# Mutating a minibinder against a Wbl-type domain

A tryptophan, the bulkiest side chain at the site, sits among helices and loops on the 4Fe-4S Wbl-type domain-containing protein of Allocatelliglobosispora scoriae. This protein was the target for a 75-residue minibinder. All structures and binding effects below were model predictions, and experiments might show something different.

Target sequence: MTDLSHPTKPPFDLADPPEDPPEACVDPVMWATARELLAEHEPVDGVCESCETTYLPCAGRLLADGGLQTACGVTAPTEEFWTHLMRIKAKKKAG

Starting binder: QKKEKEKAIKILEEILKIIKAGGGELDPDVKKKVFKKVRENISDSEIRLSVFLALSGGNKERAIEFIQEFIEDIQ

The two are predicted to dock like this:
Amino acid sequence: MTDLSHPTKPPFDLADPPEDPPEACVDPVMWATARELLAEHEPVDGVCESCETTYLPCAGRLLADGGLQTACGVTAPTEEFWTHLMRIKAKKKAG
Amino acid sequence: QKKEKEKAIKILEEILKIIKAGGGELDPDVKKKVFKKVRENISDSEIRLSVFLALSGGNKERAIEFIQEFIEDIQ
Repeated sequence: MTDLSHPTKPPFDLADPPEDPPEACVDPVMWATARELLAEHEPVDGVCESCETTYLPCAGRLLADGGLQTACGVTAPTEEFWTHLMRIKAKKKAG
Repeated sequence: QKKEKEKAIKILEEILKIIKAGGGELDPDVKKKVFKKVRENISDSEIRLSVFLALSGGNKERAIEFIQEFIEDIQ
């Protein structure tokens, strides 16, 4: 876990991320944008109204999670992350 | 739906022009300009953050490639 110069775990709980950026945050603008998305996609009664889905975490939440982590330098966007995200966005496009 | 997608693609193409015009580096002024354009023209938070994530790596060419792939995916 501590073998890498890049931490692979976020400095916060992904299931319940803080509203304010943690001290590890290196990109506060990205953090704020991710928090906007998180709030817009917060489920109500098991539904993300923005995505119109009961599949949770929704696309918006997954993107927000990626943004929060990247804002803290935990993970740069990887090809796998982008591929997953684009598939989720295509799902919205189709529906 | 299709018109909103086409509008988003147009804005993303404009964003690519902004990034390319910024020289060989991805600096904070370019990011701020791009974010402002996104906020003014795109209400979809997923697209907004996707642009920011594309810019987050600090590599201009990688950011351009991600945004181009993004445009292709939403077409």

At the start, the binder's third helix laid Leu49, Phe52 and Leu53 on a largely nonpolar target surface that included Met30, Ala34, Leu63 and Gly67. Its fourth helix set Phe66 against target Trp82 and Phe70 against target Lys89. A script chose the mutations, all in the binder, and each mutant was built on and compared with the best design so far.

## 1. Positions 49, 74 and 75

Changing leucine 49 to tyrosine, isoleucine 74 to valine and glutamine 75 to methionine reduced predicted binding. Leu49 had nestled among target Thr33, Ala34, Leu37, Leu63 and Gly67, while the other two positions had no stable contact. The mutant could not be placed reliably. Crowding by the larger, more polar tyrosine was a plausible but untested cause, and the starting design was retained.

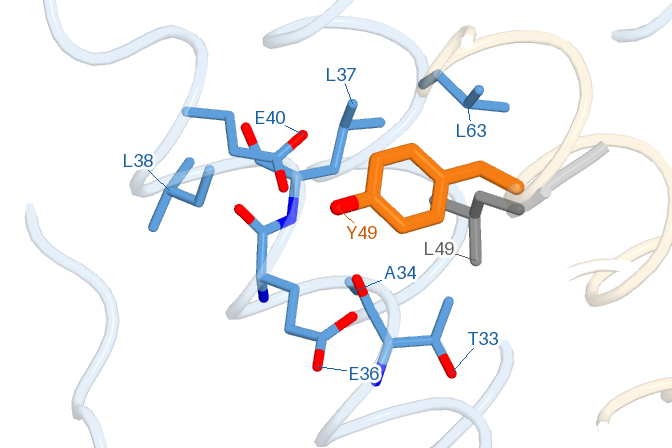
Leucine 49 to tyrosine, overlaid on the earlier pose near target Thr33, Ala34, Leu37 and Leu63, with the old side chain gray, the new one orange and target residues blue. Only one of the repeated predictions is pictured each time, with dashes for its possible hydrogen bonds; the text follows the consensus of the predictions, so the two can differ.

## 2. Positions 50, 53 and 54

With serine 50 to isoleucine, leucine 53 to lysine and alanine 54 to threonine, predicted binding was unchanged. Leu53 had covered target Leu63, Gly66, Gly67, Thr70 and Phe81, whereas lysine lay against Leu63 and Leu85. Binder Thr54 settled on target Trp82, and Ile50 only grazed the target. Gains and losses may have cancelled, and none of these mutations was kept.

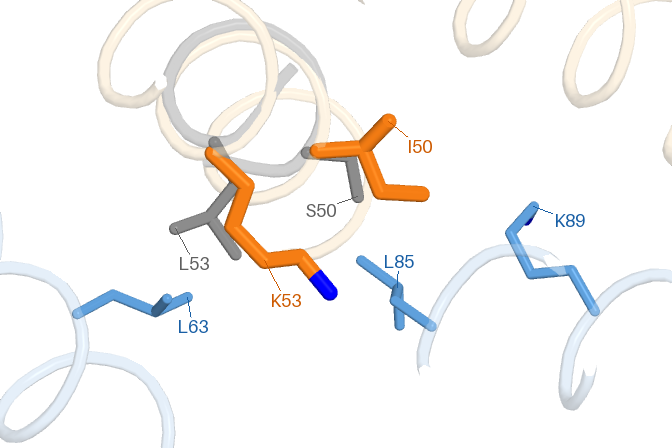
Leucine 53 to lysine and serine 50 to isoleucine near target Leu63, Leu85 and Lys89, with the old binder overlaid on the new pose.

## 3. Position 50

Mutating serine 50 to methionine was predicted to boost binding. The small serine on the third helix had only brushed target Leu63 and Leu85. Methionine reached target Trp82, and its flexible, nonpolar chain probably suited the broad indole ring. Binder Asp73 also gained a salt bridge to target Lys89, although Leu49 lost touch with target Leu37. This became the best design so far.

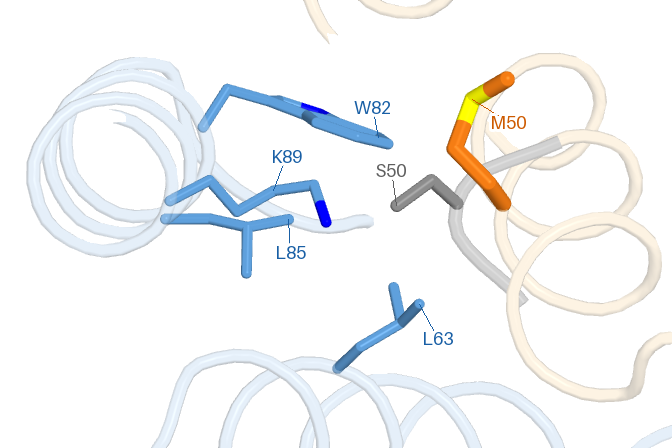
Serine 50 to methionine, with target Leu63, Trp82, Leu85 and Lys89.

## 4. Position 75

Glutamine 75 to arginine left predicted binding unchanged. In the Met50 design, this terminal residue had made a backbone hydrogen bond with target Lys93, which arginine merely skimmed. The binder's tip seemed to contribute little, and glutamine stayed.

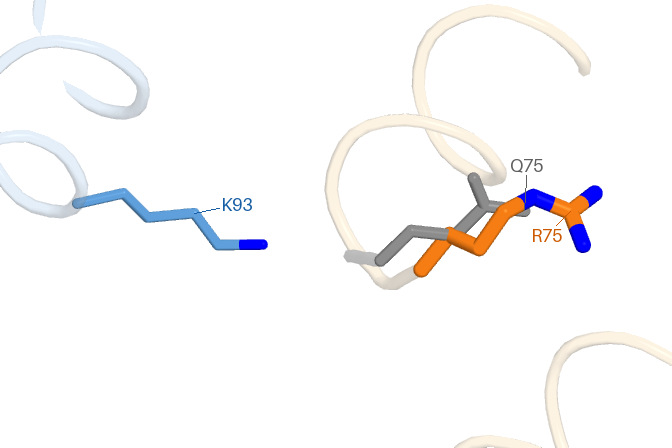
Glutamine 75 to arginine beside target Lys93.

## 5. Position 52

Predicted binding improved when phenylalanine 52 was mutated to arginine. The ring had rested on target Val29, Met30 and Thr33. Arginine still lay along Val29 and Met30, and its charged end formed a salt bridge with Asp27 in a target loop. A long chain with a positive tip apparently suited this border between nonpolar and acidic surface. Arg52 was carried forward with Met50.

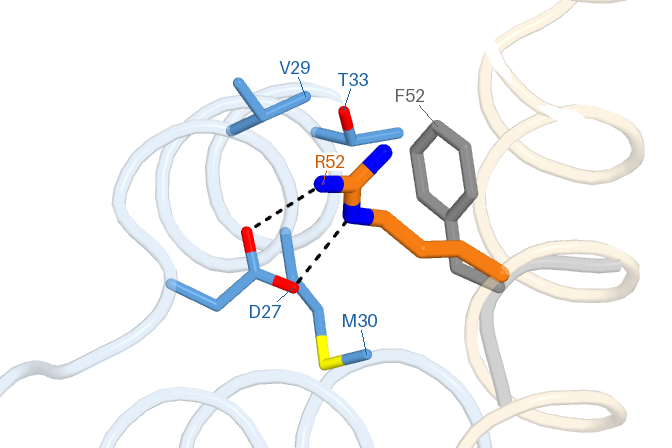
Phenylalanine 52 to arginine, with target Asp27, Val29, Met30 and Thr33.

## 6. Position 62

Arginine 62 to histidine made no difference to predicted binding. On the fourth helix, a salt bridge to target Glu79 gave way to a hydrogen bond with the same residue, and binder Glu65 came close to that like charge. The salt bridge appeared replaceable, but the mutation was not adopted.

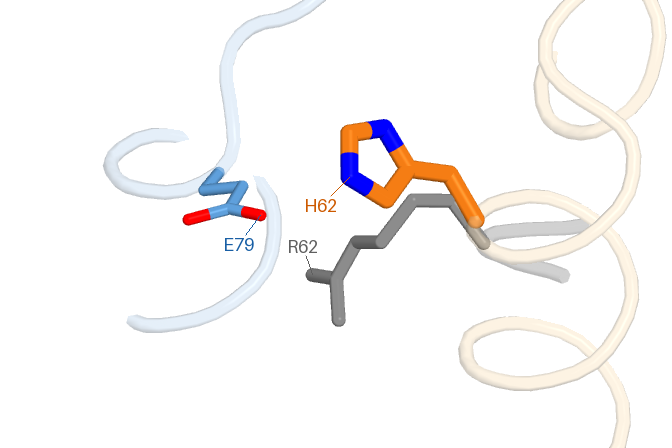
Arginine 62 to histidine beside target Glu79.

## 7. Positions 49, 66 and 70

Together, leucine 49 to lysine, phenylalanine 66 to leucine and phenylalanine 70 to leucine were predicted to diminish binding sharply. Leu49 had contacted target Ala34, Leu63 and Gly67, Phe66 had met Trp82, and Phe70 had met Met86 and Lys89. No dependable pose emerged for the mutant, which was discarded. A charge in a nonpolar patch and the loss of aromatic rings could each have contributed.

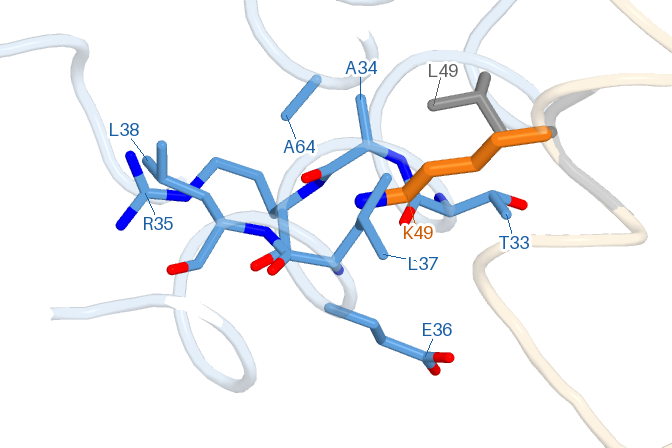
Leucine 49 to lysine, overlaid on the earlier pose near target Thr33, Ala34, Leu37 and Ala64.

## 8. Position 62

After arginine 62 to phenylalanine, predicted binding was about the same. The salt bridge to target Glu79 disappeared, and the ring found no lasting partner. As with histidine, this suggested that the bridge was worth little, perhaps because water competes for exposed charges. Arginine remained.

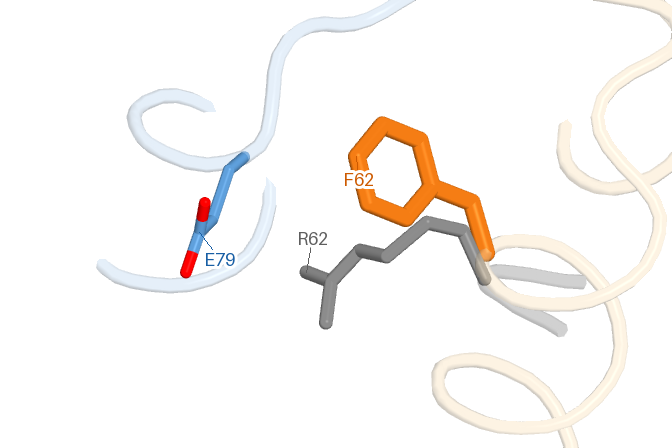
Arginine 62 to phenylalanine, with target Glu79.

## 9. Positions 50, 52 and 53

Methionine 50 to glutamine, arginine 52 to glutamate and leucine 53 to phenylalanine greatly reduced predicted binding. Position 50 left target Trp82 for Leu63. Glu52 still touched target Met30 but, being negative, could not pair with Asp27. Leu53, which in the best design so far reached target Pro77 and Trp82, gave way to a ring lying toward Leu63, Gly67 and Phe81. Undoing both earlier gains probably hurt, so phenylalanine could not be judged separately. All three were dropped.

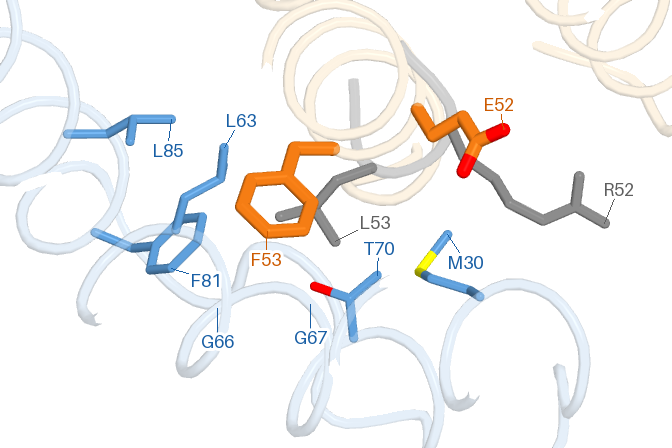
Leucine 53 to phenylalanine and arginine 52 to glutamate, with target Met30, Leu63, Gly67, Thr70 and Phe81.

## 10. Position 74

Predicted binding held steady with isoleucine 74 to leucine. Neither side chain, at the end of the fourth helix, made consistent contact with the target, so this conservative swap had little to alter. It was not kept.

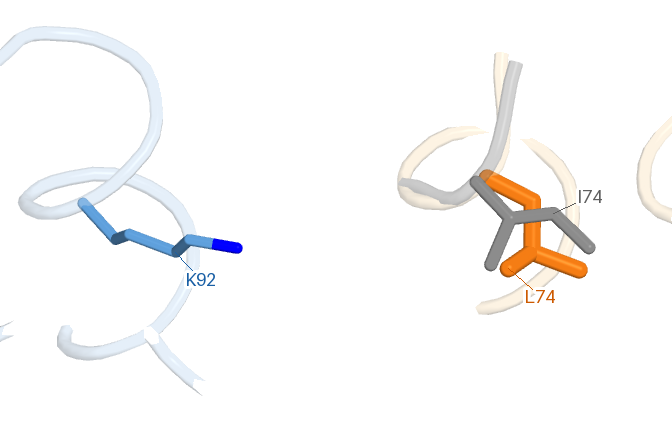
Isoleucine 74 to leucine, with target Lys92.

## 11. Positions 52, 56 and 73

The combination of arginine 52 to leucine, serine 56 to alanine and aspartate 73 to asparagine was predicted to diminish binding. Leu52 lay on target Met30 and Thr33, and Asn73 on Met86 and Lys89, but the salt bridges to Asp27 and Lys89 were gone. New contacts from binder Ala56 to target Pro77 and from Arg48 to target Glu36 apparently did not compensate. The mutant was set aside.

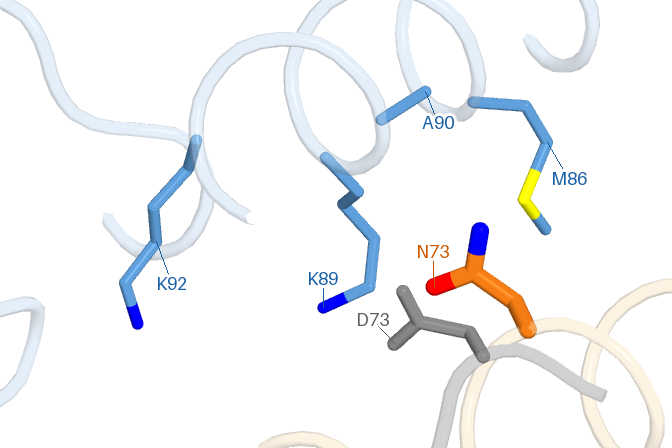
Aspartate 73 to asparagine, with target Met86, Lys89, Ala90 and Lys92.

## 12. Positions 49, 52 and 69

Predicted binding was reduced by leucine 49 to tyrosine, arginine 52 to lysine and glutamate 69 to serine. Tyrosine spread farther than leucine and hydrogen-bonded to the target backbone at Leu63 and Gly67. Lys52 preserved the bridge to target Asp27, and Ser69 gained a hydrogen bond to target Lys89. However, the binder shifted, separating its Met50 from target Trp82, Ser45 from Glu40 and Glu46 from Lys89. Fitting the tyrosine may have displaced better contacts, though it was not tested alone. Nothing was carried forward.

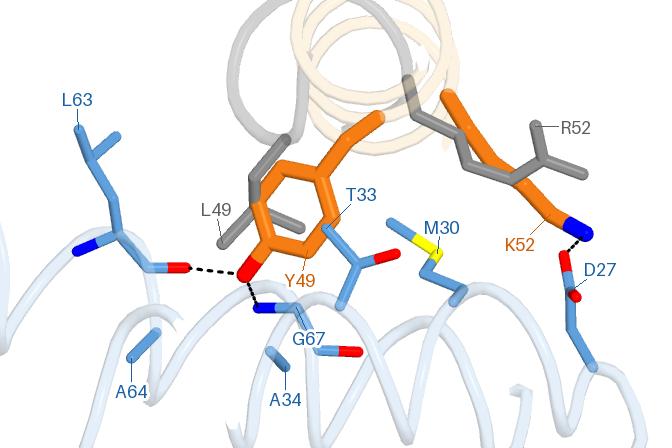
Leucine 49 to tyrosine and arginine 52 to lysine, with target Asp27, Met30, Ala34, Leu63 and Gly67.

## 13. Positions 45, 53 and 65

Serine 45 to alanine, leucine 53 to tryptophan and glutamate 65 to lysine improved predicted binding. Ala45 traded a hydrogen bond with target Glu40 for nonpolar contact with Leu37. Like leucine, Trp53 met target Thr70, Pro77 and Trp82, but it also reached Phe81 and hydrogen-bonded to Thr70, something leucine's side chain cannot do. Glu65 had lacked a partner, whereas Lys65 paired with target Glu79. Binder Arg62 switched to the backbone of target Pro77, and Arg48 bridged to target Glu36. The credit could not be divided, and all three mutations entered the best design so far.

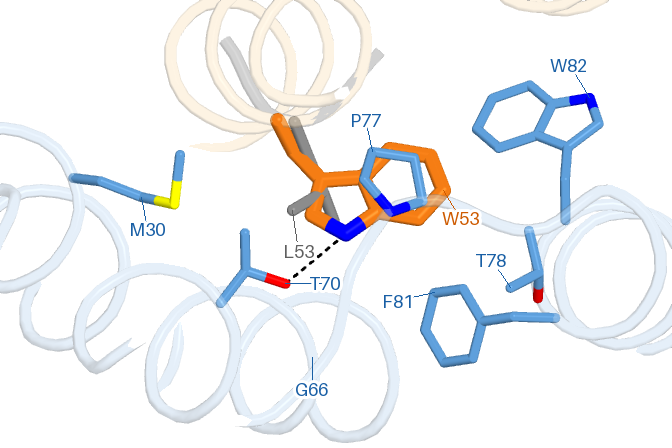
Leucine 53 to tryptophan, with target Met30, Thr70, Pro77, Phe81 and Trp82.

## 14. Position 39

Arginine 39 to glutamate had no evident effect on predicted binding. On the second helix, arginine had no regular target contact and glutamate only brushed target Val29. The charge reversal was probably too peripheral to matter and was not retained.

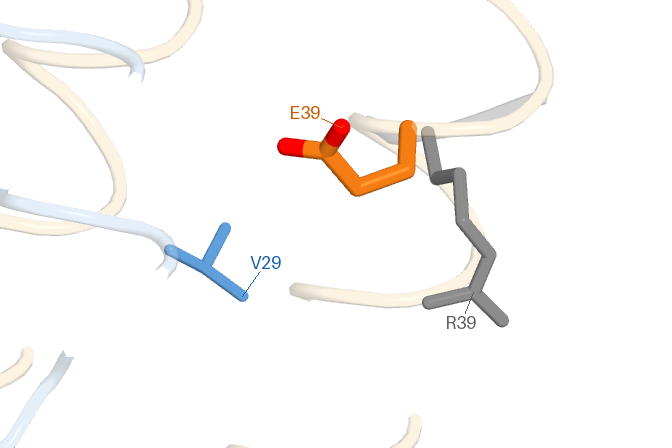
Arginine 39 to glutamate near target Val29.

## 15. Position 70

Phenylalanine 70 to isoleucine was predicted to diminish binding greatly. Both side chains touched target Trp82, so the local contacts did not explain the size of the loss. Elsewhere, binder Glu69 left Trp82, Lys65 lost target Glu79 and Ala45 lost target Leu37, while Trp53 gained target Leu63 and Gly66. The flat ring may have seated the fourth helix in a way that a branched chain could not. Phe70 stayed.

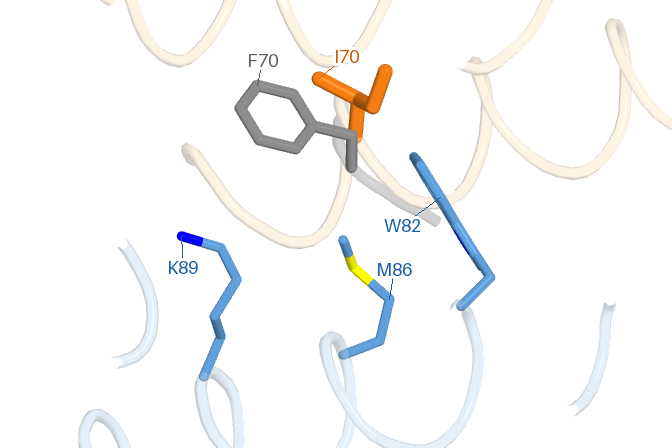
Phenylalanine 70 to isoleucine, with target Trp82, Met86 and Lys89.

## 16. Positions 48, 56 and 65

A large reduction in predicted binding followed arginine 48 to lysine, serine 56 to asparagine and lysine 65 to glutamate. Lys48 kept arginine's contacts with target Thr33 and Glu36, and Asn56 leaned on target Thr70, which serine had only grazed. Glu65 lost the bridge to target Glu79, while binder Phe66 parted from Glu79 and Phe70 from Trp82. Charge repulsion may have loosened the fourth helix, though earlier designs had tolerated Glu65 and its effect was not isolated. The mutant was rejected.

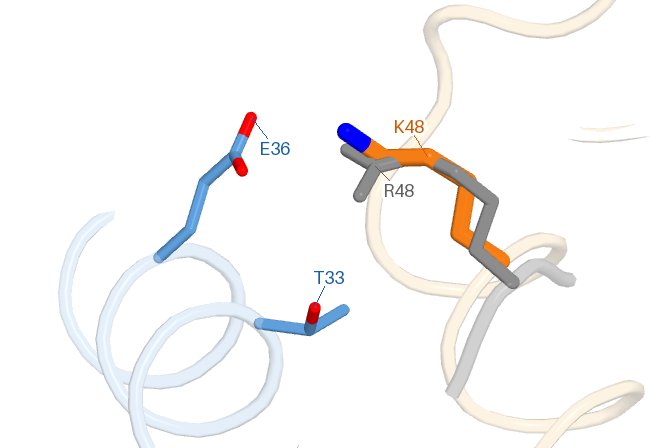
Arginine 48 to lysine, with target Thr33 and Glu36.

## 17. Position 66

Mutating phenylalanine 66 to histidine reduced predicted binding. Phenylalanine had lain against target Glu79 and Trp82. Histidine still met Trp82 and hydrogen-bonded to Glu79, while binder Arg62 left the target's Pro77 backbone for Glu79. The new polar contacts apparently did not make up for a smaller, less hydrophobic ring, and Phe66 was kept.

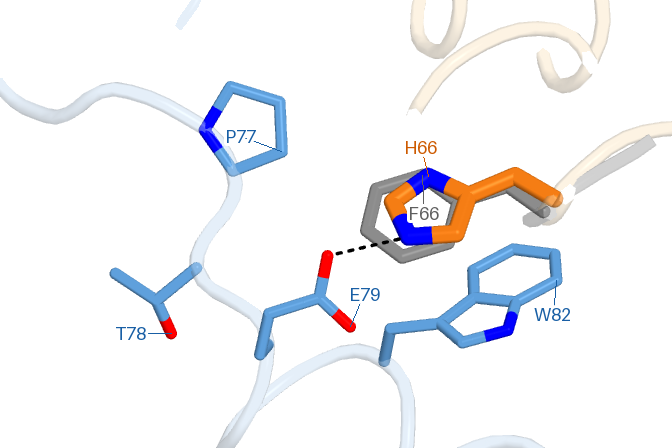
Phenylalanine 66 to histidine, with target Pro77, Thr78, Glu79 and Trp82.

## The resulting design

Mutant 13 was the best overall, with a confidently modelled interface and predicted binding greatly improved over the start. It carried serine 45 to alanine, serine 50 to methionine, phenylalanine 52 to arginine, leucine 53 to tryptophan and glutamate 65 to lysine.

Final binder: QKKEKEKAIKILEEILKIIKAGGGELDPDVKKKVFKKVRENISDAEIRLMVRWALSGGNKERAIKFIQEFIEDIQ

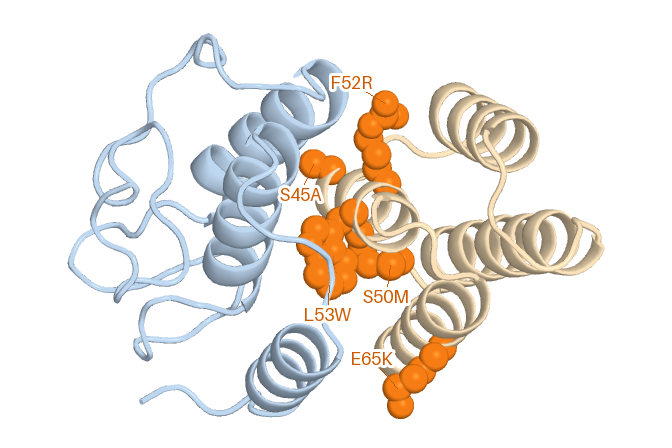
The whole final complex, with the target pale blue, the binder pale orange and side chains that differ from the start as orange spheres.

## What this target wants from a binder

The predictions favored surrounding target Trp82 with large nonpolar side chains: methionine at binder position 50 and phenylalanine at 66 and 70, each supported by a single mutation. Tryptophan at 53 joined this cluster and hydrogen-bonded to target Thr70, though it was only tested in combination. Leucine suited position 49, against target Thr33, Ala34 and Leu63, with alanine at 45 beside target Leu37.

Around this core, the predictions favored complementary charges, most clearly arginine at 52 for target Asp27. With less direct support, they favored positive residues at 48 and 65 for target Glu36 and Glu79, and aspartate at 73 for target Lys89. Positions 39, 62, 74 and 75 tolerated the single changes tried. The predictions argued against replacing the rings at 66 and 70 with smaller side chains and, from combined mutants, against tyrosine or lysine at 49 and acidic residues facing target Asp27 or Glu79.